# Reshaping a minibinder against endoribonuclease YbeY

The target was endoribonuclease YbeY from Chloroflexota: MKNNIHIDIEENFLKEINKESLTVCAYEALSIGSNSLCSDSISVSITNSEIIKDLNKKYLNNDYATDVLAFPNDLSWNEGIKESFLEDNFNDNGYLGDVFISFEKIIEQSKIYSLSPELELNIILSHGILHLLGYDHYDDNSKNEMDNLTVKVIENLKLDHKKAKISLGSRNE

The starting design was a 71-residue minibinder: SEEEEAEELLEEVLELAQEVVEGKREPEEVVEELEVLAEEQTDPVGYLNVGQMINRILVRDGSPPRRVKLR

Predicted starting complex, target first:
């Protein structure tokens, strides 16, 4: 297992989540989304909705909790001196950024979509990592691309990728 | 004000990062100081920014990143 992926799980959720399984999911999403061997590093935090809501409000000017936020290592704060400093002094191709996931939203969504929490968490983690890699879902084509990559990750994990595909196709985002 | 505090935090973070780049201080020593700064933040944006700098330094030094903690 490569040490390029760091996953931290809030203590309240530790017994409900297999950290090693999530690490494999993150690795697969990086490999599939980058279409090559990826040695880039990411940090993943499985946390609560209050923290996600605060980040969403402060960074994206949205005042609600969401399931996942992805913060690329590129321009997340004051851009003047920082942006030039980052390019000259720190190679950012080795650290992609951070993903924050609300486990409470995962449980809620798993019930809505009739999926196991494990399957929903892997789907949402894959989405967060694909966002760090530059994918989006602004239109039907980009949504289909992200969904297909996510289903491929689920298939590689030997999870129910057919159920994932059906569920992703039914979501209006 | 929050704006003044954010600017002061940024200046301190950049000075510490520069010392690592210049070879004046060891990455591990600076990461420890940045962790203290991160623990002092009550604003999630400040905590995120410091945590990302910690990870930039760690990855540059060949170490894995750490979780960006908000508390």
């Amino acid at each position: 297992m490569k040490n390029n992926i760091h996953i931290d799980i809030e203590e309240n959720f530790l017994k409900e989540i297999n950290k090693e399984s999530l690490t494999v999911c993150a690795y697969e999403a990086l490999s599939i989304g980058s279409n090559s061997l990826c040695s880039d590093s990411i940090s993943v935090s499985i946390t609560n909705s209050e923290i996600i809501k605060d980040l969403n409000k402060k960074y994206l000017n949205n005042d609600y909790a969401t399931d996942v936020l992805a913060f690329p290592n590129d321009l997340s704060w004051n851009e003047g001196i920082k942006e030039s400093f980052l390019e000259d002094n720190f190679n950012d191709n080795g650290y992609l950024g951070d993903v924050f996931i609300s486990f409470e939203k995962i449980i809620e969504q798993s019930k809505i979509y009739s999926l196991s929490p494990e399957l929903e968490l892997n789907i949402i983690l894959s989405h967060g990592i694909l966002h760090l890699l530059g994918y989006d879902h602004y239109d039907d084509n980009s949504k289909n691309e992200m969904d297909n990559l996510t289903v491929k990750v689920i298939e590689n994990l030997k999870l129910d990728h057919k159920k994932a595909k059906i569920s992703l196709g039914s979501r209006n985002e | 004000s929050e704006e003044e505090e954010a600017e002061e935090l940024l200046e301190e973070v950049l000075e510490l990062a520069q010392e690592v780049v210049e070879g004046k201080r060891e990455p591990e020593e600076v990461v420890e100081e940045l962790e203290v700064l991160a623990e002092e933040q009550t604003d999630p944006v400040g905590y995120l920014n410091v945590g990302q700098m910690i990870n930039r330094i760690l990855v540059r030094d060949g170490s894995p990143p750490r979780r960006v903690k908000l508390r």

The binder's third helix lay across the target's aromatic F71, F90, Y95 and F100 and reached its polar N73 and D98. The first helix leaned on target F85 and F90, while the tail ran past strand residues H6 and D8 toward I51 and L55.

All structures and binding outcomes here are computer predictions, not measurements. Each step mutated the parent sequence, meaning the best design up to that point.

## 1. Binder positions 65 and 67

When the tail was edited by P to R at position 65 and R to Y at position 67, the binder was predicted to bind less strongly. Its P65 had rested on target S41 and Y95, and its R67 had formed a salt bridge with target D8. The variant could not be placed reliably, perhaps because it gave up both proline's stiffness and that charge pair.

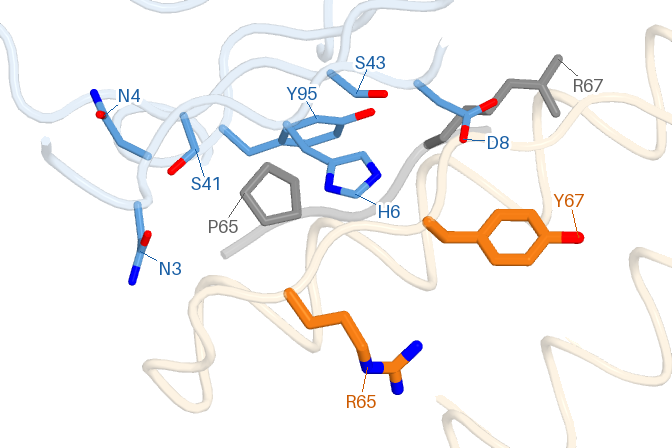
P to R at position 65 and R to Y at position 67 are overlaid on the parent's pose near target H6, D8, S41 and Y95, with old side chains gray, new ones orange and target residues blue. Each close-up shows one of several predicted models, with close polar atoms joined by dashes; the text follows the consensus of the predictions, so the two can differ.

## 2. Binder positions 52 and 60

Swapped into the third helix, Q to N at position 52 and R to N at position 60 impaired predicted binding. Binder Q52 had hydrogen-bonded to target D98 and the backbone of F71, while binder R60 lay against target F90. No dependable pose emerged. Asparagine keeps glutamine's amide but is a carbon shorter, so it may have fallen short of those partners.

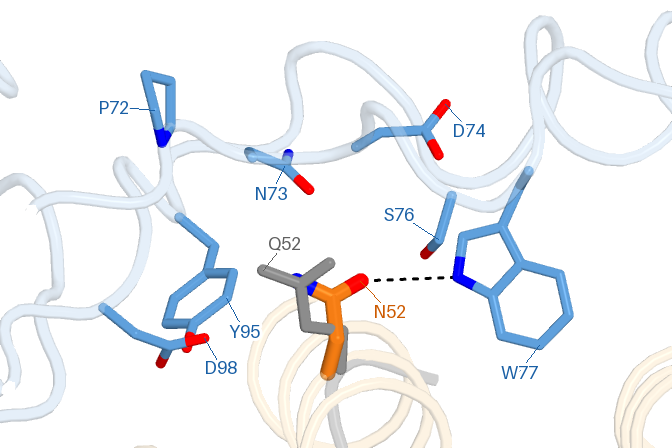
Q to N at position 52 is shown near target N73, Y95 and D98.

## 3. Binder positions 18, 52 and 56

With Q to V at position 18, Q to M at position 52 and R to F at position 56, the design was an inferior binder in the model, with an uncertain pose. Binder Q18 had touched target F85, and binder R56 had hydrogen-bonded to target N73. Methionine and phenylalanine cannot reproduce the polar bonds of Q52 and R56, which suggested that this aromatic surface needed more than hydrophobic bulk.

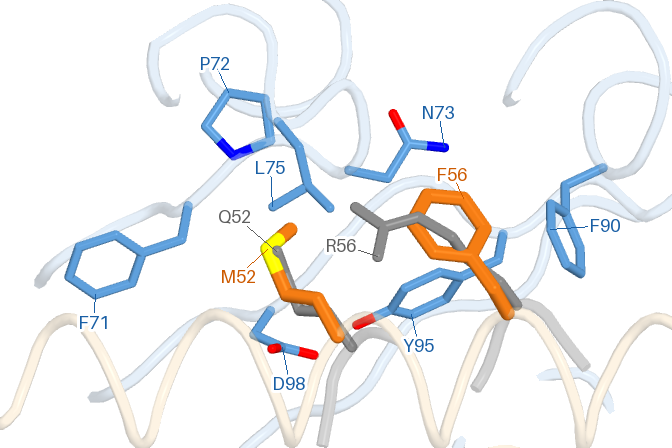
Q to M at position 52 and R to F at position 56 appear among target F71, N73, F90, Y95 and D98.

## 4. Binder positions 22 and 45

The variant with E to V at position 22 and V to I at position 45 was predicted to bind more strongly, and it became the parent sequence. In the first helix, E22 had lacked a lasting contact, whereas V22 packed against target F85, a natural partner for a nonpolar side chain. In the third, I45 kept valine's contacts with target K58 and Y59.

Binder Q18 slipped off target F85, and binder N49 lost its hydrogen bond to target Y59. The new packing may have outweighed these losses, though neither mutation was tested alone.

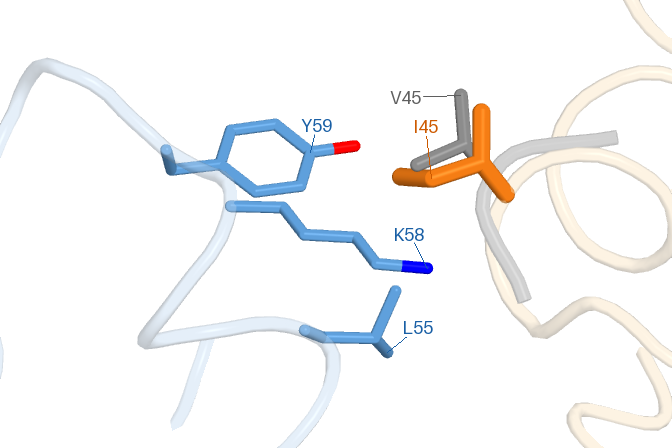
V to I at position 45 is shown beside target L55, K58 and Y59.

## 5. Binder positions 11, 48 and 71

Editing the new parent by E to D at position 11, L to Q at position 48 and R to L at position 71 weakened predicted binding. Binder positions 11 and 71 made no persistent contact before or after. In the third helix, L48 had nestled among target Y59, F71 and F100. Glutamine kept the phenylalanines and gained a hydrogen bond to target D98, but lost Y59, and the tail's packing loosened. The new bond perhaps did not repay putting an amide in an oily pocket.

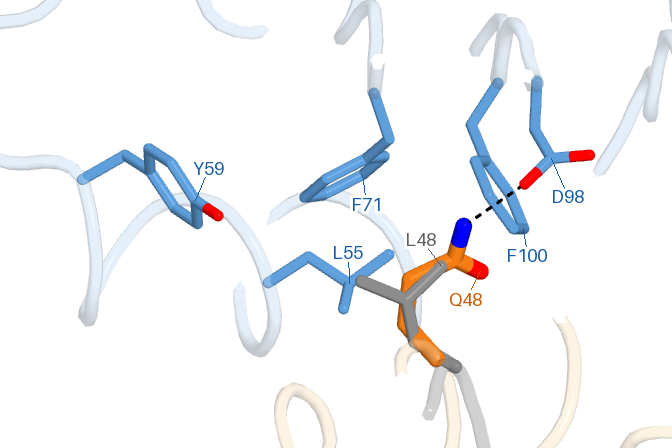
L to Q at position 48 appears among target Y59, F71, D98 and F100.

## 6. Binder positions 10, 52 and 68

Swapped into the parent sequence, L to F at position 10, Q to N at position 52 and V to L at position 68 sharply impaired predicted binding, leaving no trustworthy pose. Binder L10 had touched target I81, and binder V68 had packed on target D98 and F100. Larger residues may have crowded these spots while the shortened amide at 52 strained to reach its partners.

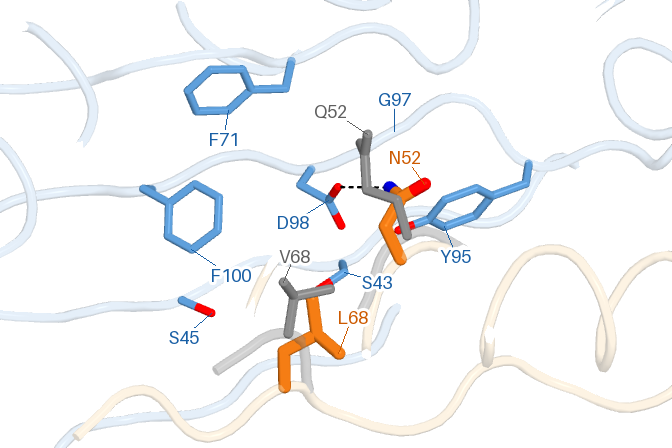
Q to N at position 52 and V to L at position 68 are shown near target F71, D98 and F100.

## 7. Binder positions 10 and 59

With L to M at position 10 and V to I at position 59, the design was a far inferior binder in the model. Binder L10 had met target I81, and V59, in the third helix, had fitted against target S41, N93, G94 and Y95. Those loops may have left little room for another carbon, but without a reliable pose, so large a drop from such mild mutations remained unexplained.

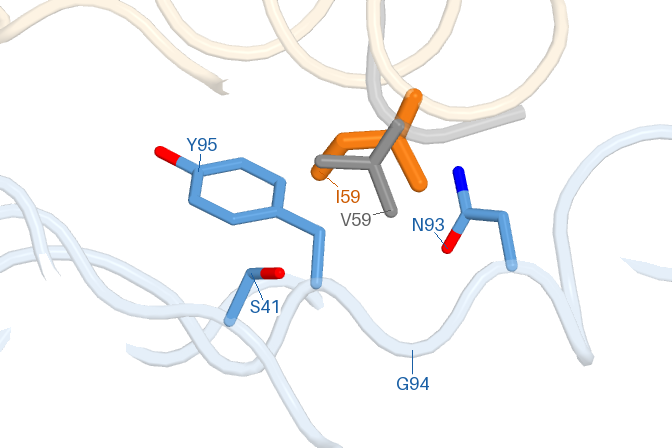
V to I at position 59 appears against target S41, N93, G94 and Y95.

## 8. Binder positions 48 and 55

The variant with L to Q at position 48 and N to H at position 55 was predicted to bind much less strongly and found no convincing pose. Binder L48 had occupied the aromatic pocket, and N55, two helical turns along, had touched target Y95. The polar residue at 48 echoed step 5, but histidine's share could not be separated.

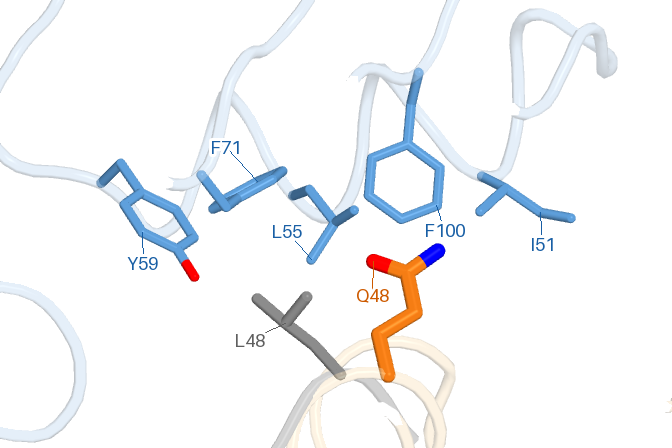
L to Q at position 48 is overlaid on the parent's pose near target Y59, F71 and F100.

## 9. Binder positions 17, 52 and 59

When edited by A to V at position 17, Q to N at position 52 and V to M at position 59, the binder was expected to bind far less strongly. Its small A17 had sat against target F90, and its V59 against the loop around target G94. The pose was unresolved, so crowding at either spot was only a possibility, as was the loss of Q52's hydrogen bonds.

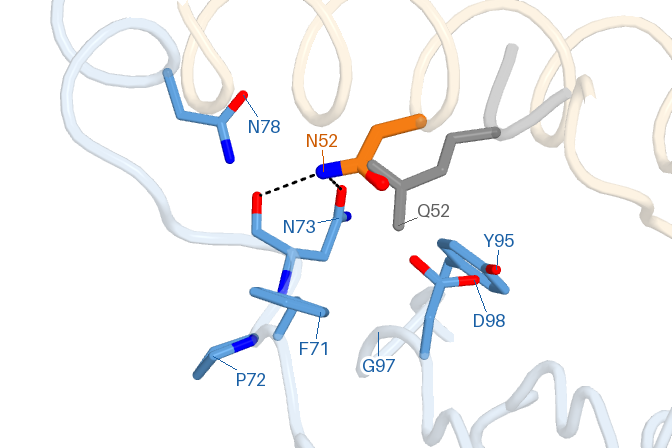
Q to N at position 52 is shown near target F71, Y95 and D98.

## 10. Binder positions 60, 66 and 70

Swapping in R to K at position 60, R to L at position 66 and L to F at position 70 greatly impaired predicted binding, and no clear pose remained. Binder R60 had lain on target F90, R66 had made a backbone hydrogen bond to target S43, and L70 had tucked against target I51, L55 and F100. Lysine lacks arginine's flat end for lying on a ring, and phenylalanine may have overfilled leucine's niche.

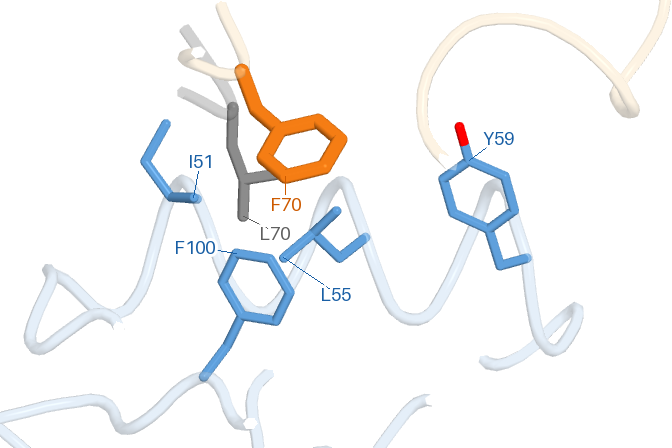
L to F at position 70 appears among target I51, L55, Y59 and F100.

## 11. Binder positions 67 and 70

With R to Q at position 67 and L to P at position 70, the design was modelled as an inferior binder. Its Q67 still touched target H6 and D8 and gained a hydrogen bond to S43, but the salt bridge was gone. Its P70 only grazed target I51, losing L55 and F100. Binder R66 and V68 also lost contacts, suggesting that the tail had partly lifted away.

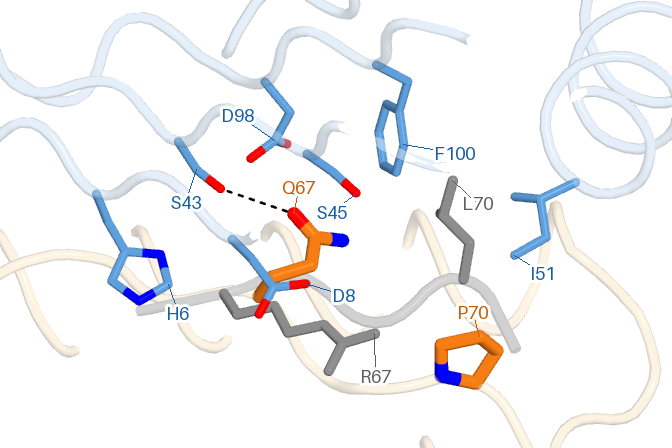
R to Q at position 67 and L to P at position 70 are shown with target H6, D8, S43, I51 and F100.

## 12. Binder positions 48 and 67

The variant with L to I at position 48 and R to K at position 67 was predicted to bind much less strongly, with no credible pose. Both mutations preserved chemical class, so shape may have mattered. Isoleucine branches nearer the backbone and might fit poorly between target F71 and F100, while lysine offers target D8 a different bonding geometry from arginine's.

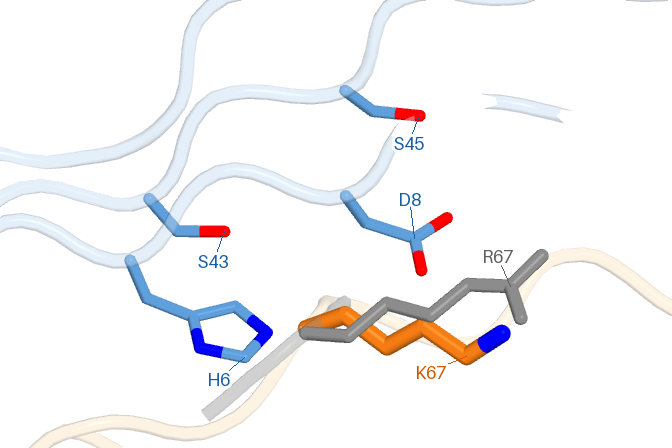
R to K at position 67 appears near target H6, D8 and S43.

## 13. Binder positions 18, 49 and 55

When edited by Q to K at position 18, N to Q at position 49 and N to H at position 55, the binder was predicted to bind far more strongly, and this variant became the parent sequence. Binder Q18 had merely brushed target F85 and L86, whereas K18 packed on L86. Binder N49 had lacked a stable partner, but the longer Q49 reached target W77.

Binder N55 had touched only target Y95. Histidine, whose ring can both pack and hydrogen-bond, kept that contact, added target I42 and S43, and bonded to S41. Binder Q52 gained a hydrogen bond to target Y95, although the tail shed some contacts.

The gain belonged to the mutations as a set. Histidine's presence here did suggest that glutamine at 48 had been the liability in step 8.

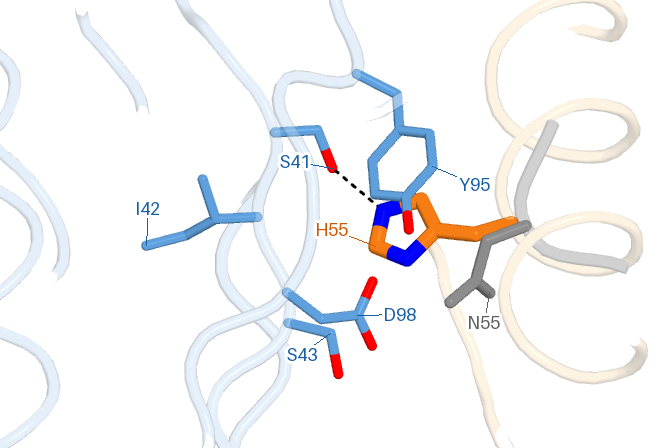
N to H at position 55 is shown against target S41, I42, S43 and Y95.

## 14. Binder positions 10 and 48

Swapped into this parent, L to M at position 10 and L to Q at position 48 severely impaired predicted binding. Binder L10 had by now been resting on target N78, and L48 on target F71, D98 and F100. The variant had no reliable placement, and both mutations had appeared in weaker designs before, so either could have contributed.

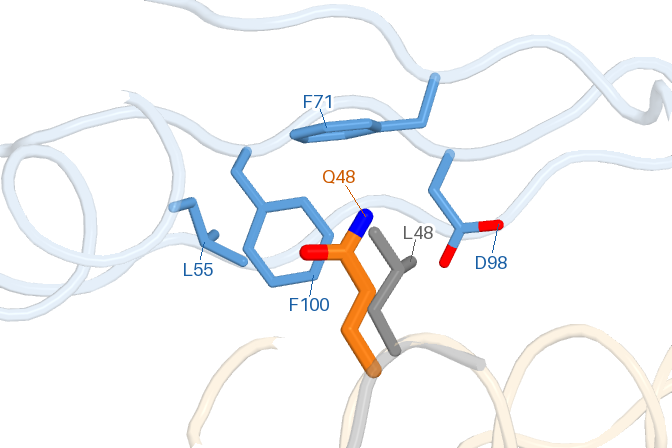
L to Q at position 48 is overlaid on the parent's pose beside target F71, D98 and F100.

## 15. Binder positions 48 and 63

With L to Q at position 48 and S to Q at position 63, the design was a far inferior binder in the model, and its pose was doubtful. Binder S63, in a loop, had made no sustained contact, so replacing the leucine against target F71 and F100 was the likelier cause.

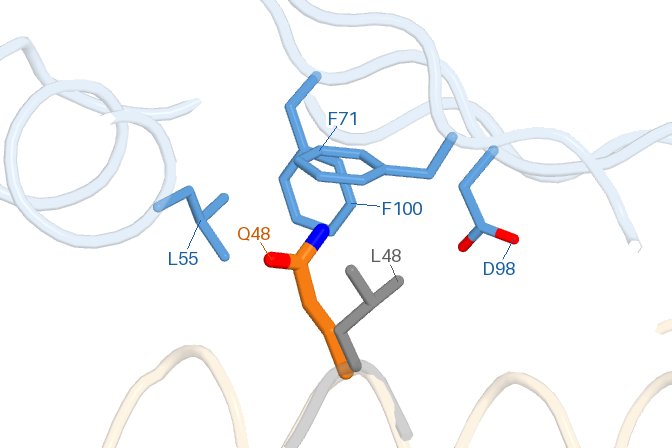
L to Q at position 48 is laid onto the parent's pose among target L55, F71, D98 and F100.

## 16. Binder positions 8, 48 and 71

The variant with E to A at position 8, L to Q at position 48 and R to L at position 71 was expected to bind much less strongly and could not be positioned with confidence. Binder E8 had no regular partner and R71 only skimmed target I51, again pointing to the loss of leucine's nonpolar packing at 48.

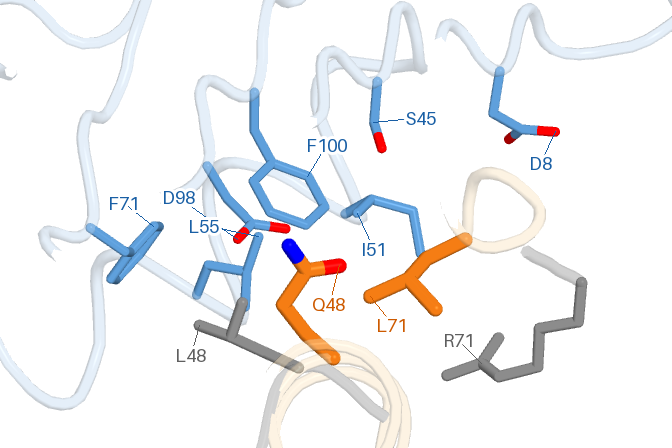
L to Q at position 48 and R to L at position 71 are overlaid on the parent's pose near target I51, L55, F71 and F100.

## 17. Binder positions 11 and 48

Editing the binder by E to D at position 11 and L to Q at position 48 greatly weakened predicted binding and left the pose undetermined. Binder E11 had no enduring contact, and aspartate kept its charge. Glutamine at 48 was never tested alone, but every variant carrying it fell behind its parent, consistent with a cost for burying an amide against target F71 and F100.

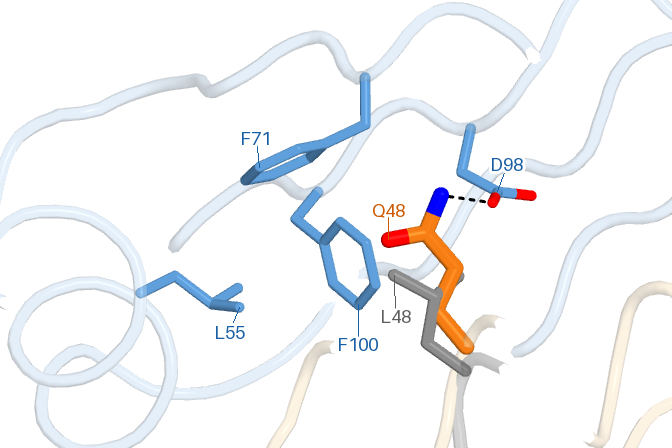
L to Q at position 48 appears beside target L55, F71, D98 and F100.

## The resulting design

The best design came from step 13: SEEEEAEELLEEVLELAKEVVVGKREPEEVVEELEVLAEEQTDPIGYLQVGQMIHRILVRDGSPPRRVKLR

It carried V22 and I45 from step 4, plus K18, Q49 and H55. It was predicted to bind far more strongly than the start, through a confidently modelled interface.

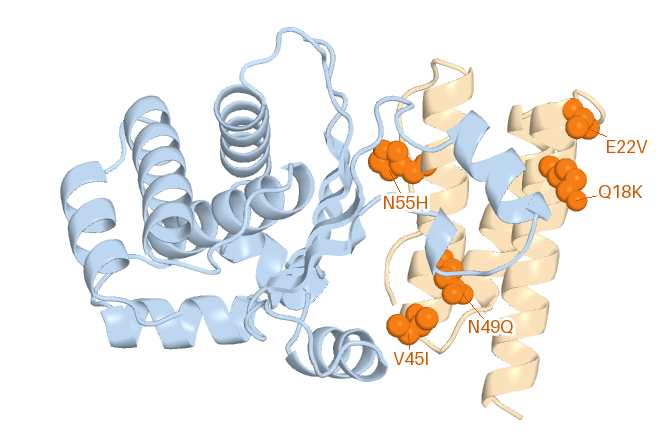
The whole final complex is shown with the target pale blue, the binder pale orange and side chains that differ from the start as orange spheres.

## What this target wants from a binder

The predictions favored a third helix pairing nonpolar packing with well-placed polar groups. Binder L48 sat against target F71 and F100, while Q52 had the reach to hydrogen-bond with target Y95, D98 and the F71 backbone. Binder R56 bonded to target N73 and packed on F90 and Y95, and compact V59 fitted the loop at target G94.

Around that core, the favored design added contacts: binder H55 at target S41 and Y95, Q49 at W77, K18 at L86 and V22 at F85. Binder A17, V21, M53, I57 and R60 covered target F90, and P44 and I45 met target L55. In the tail, positive charges suited the target's aspartates, with binder R67 finally pairing with D98 and K69 with D8, while L70 packed on target F100.

The predictions disfavored variants with glutamine or isoleucine at binder position 48, a shorter or nonpolar residue at 52, more bulk at 59, or replacements for L10, R67 or L70. Because mutations always came in groups, these preferences were inferred, and the support was firmest for keeping L48 and Q52.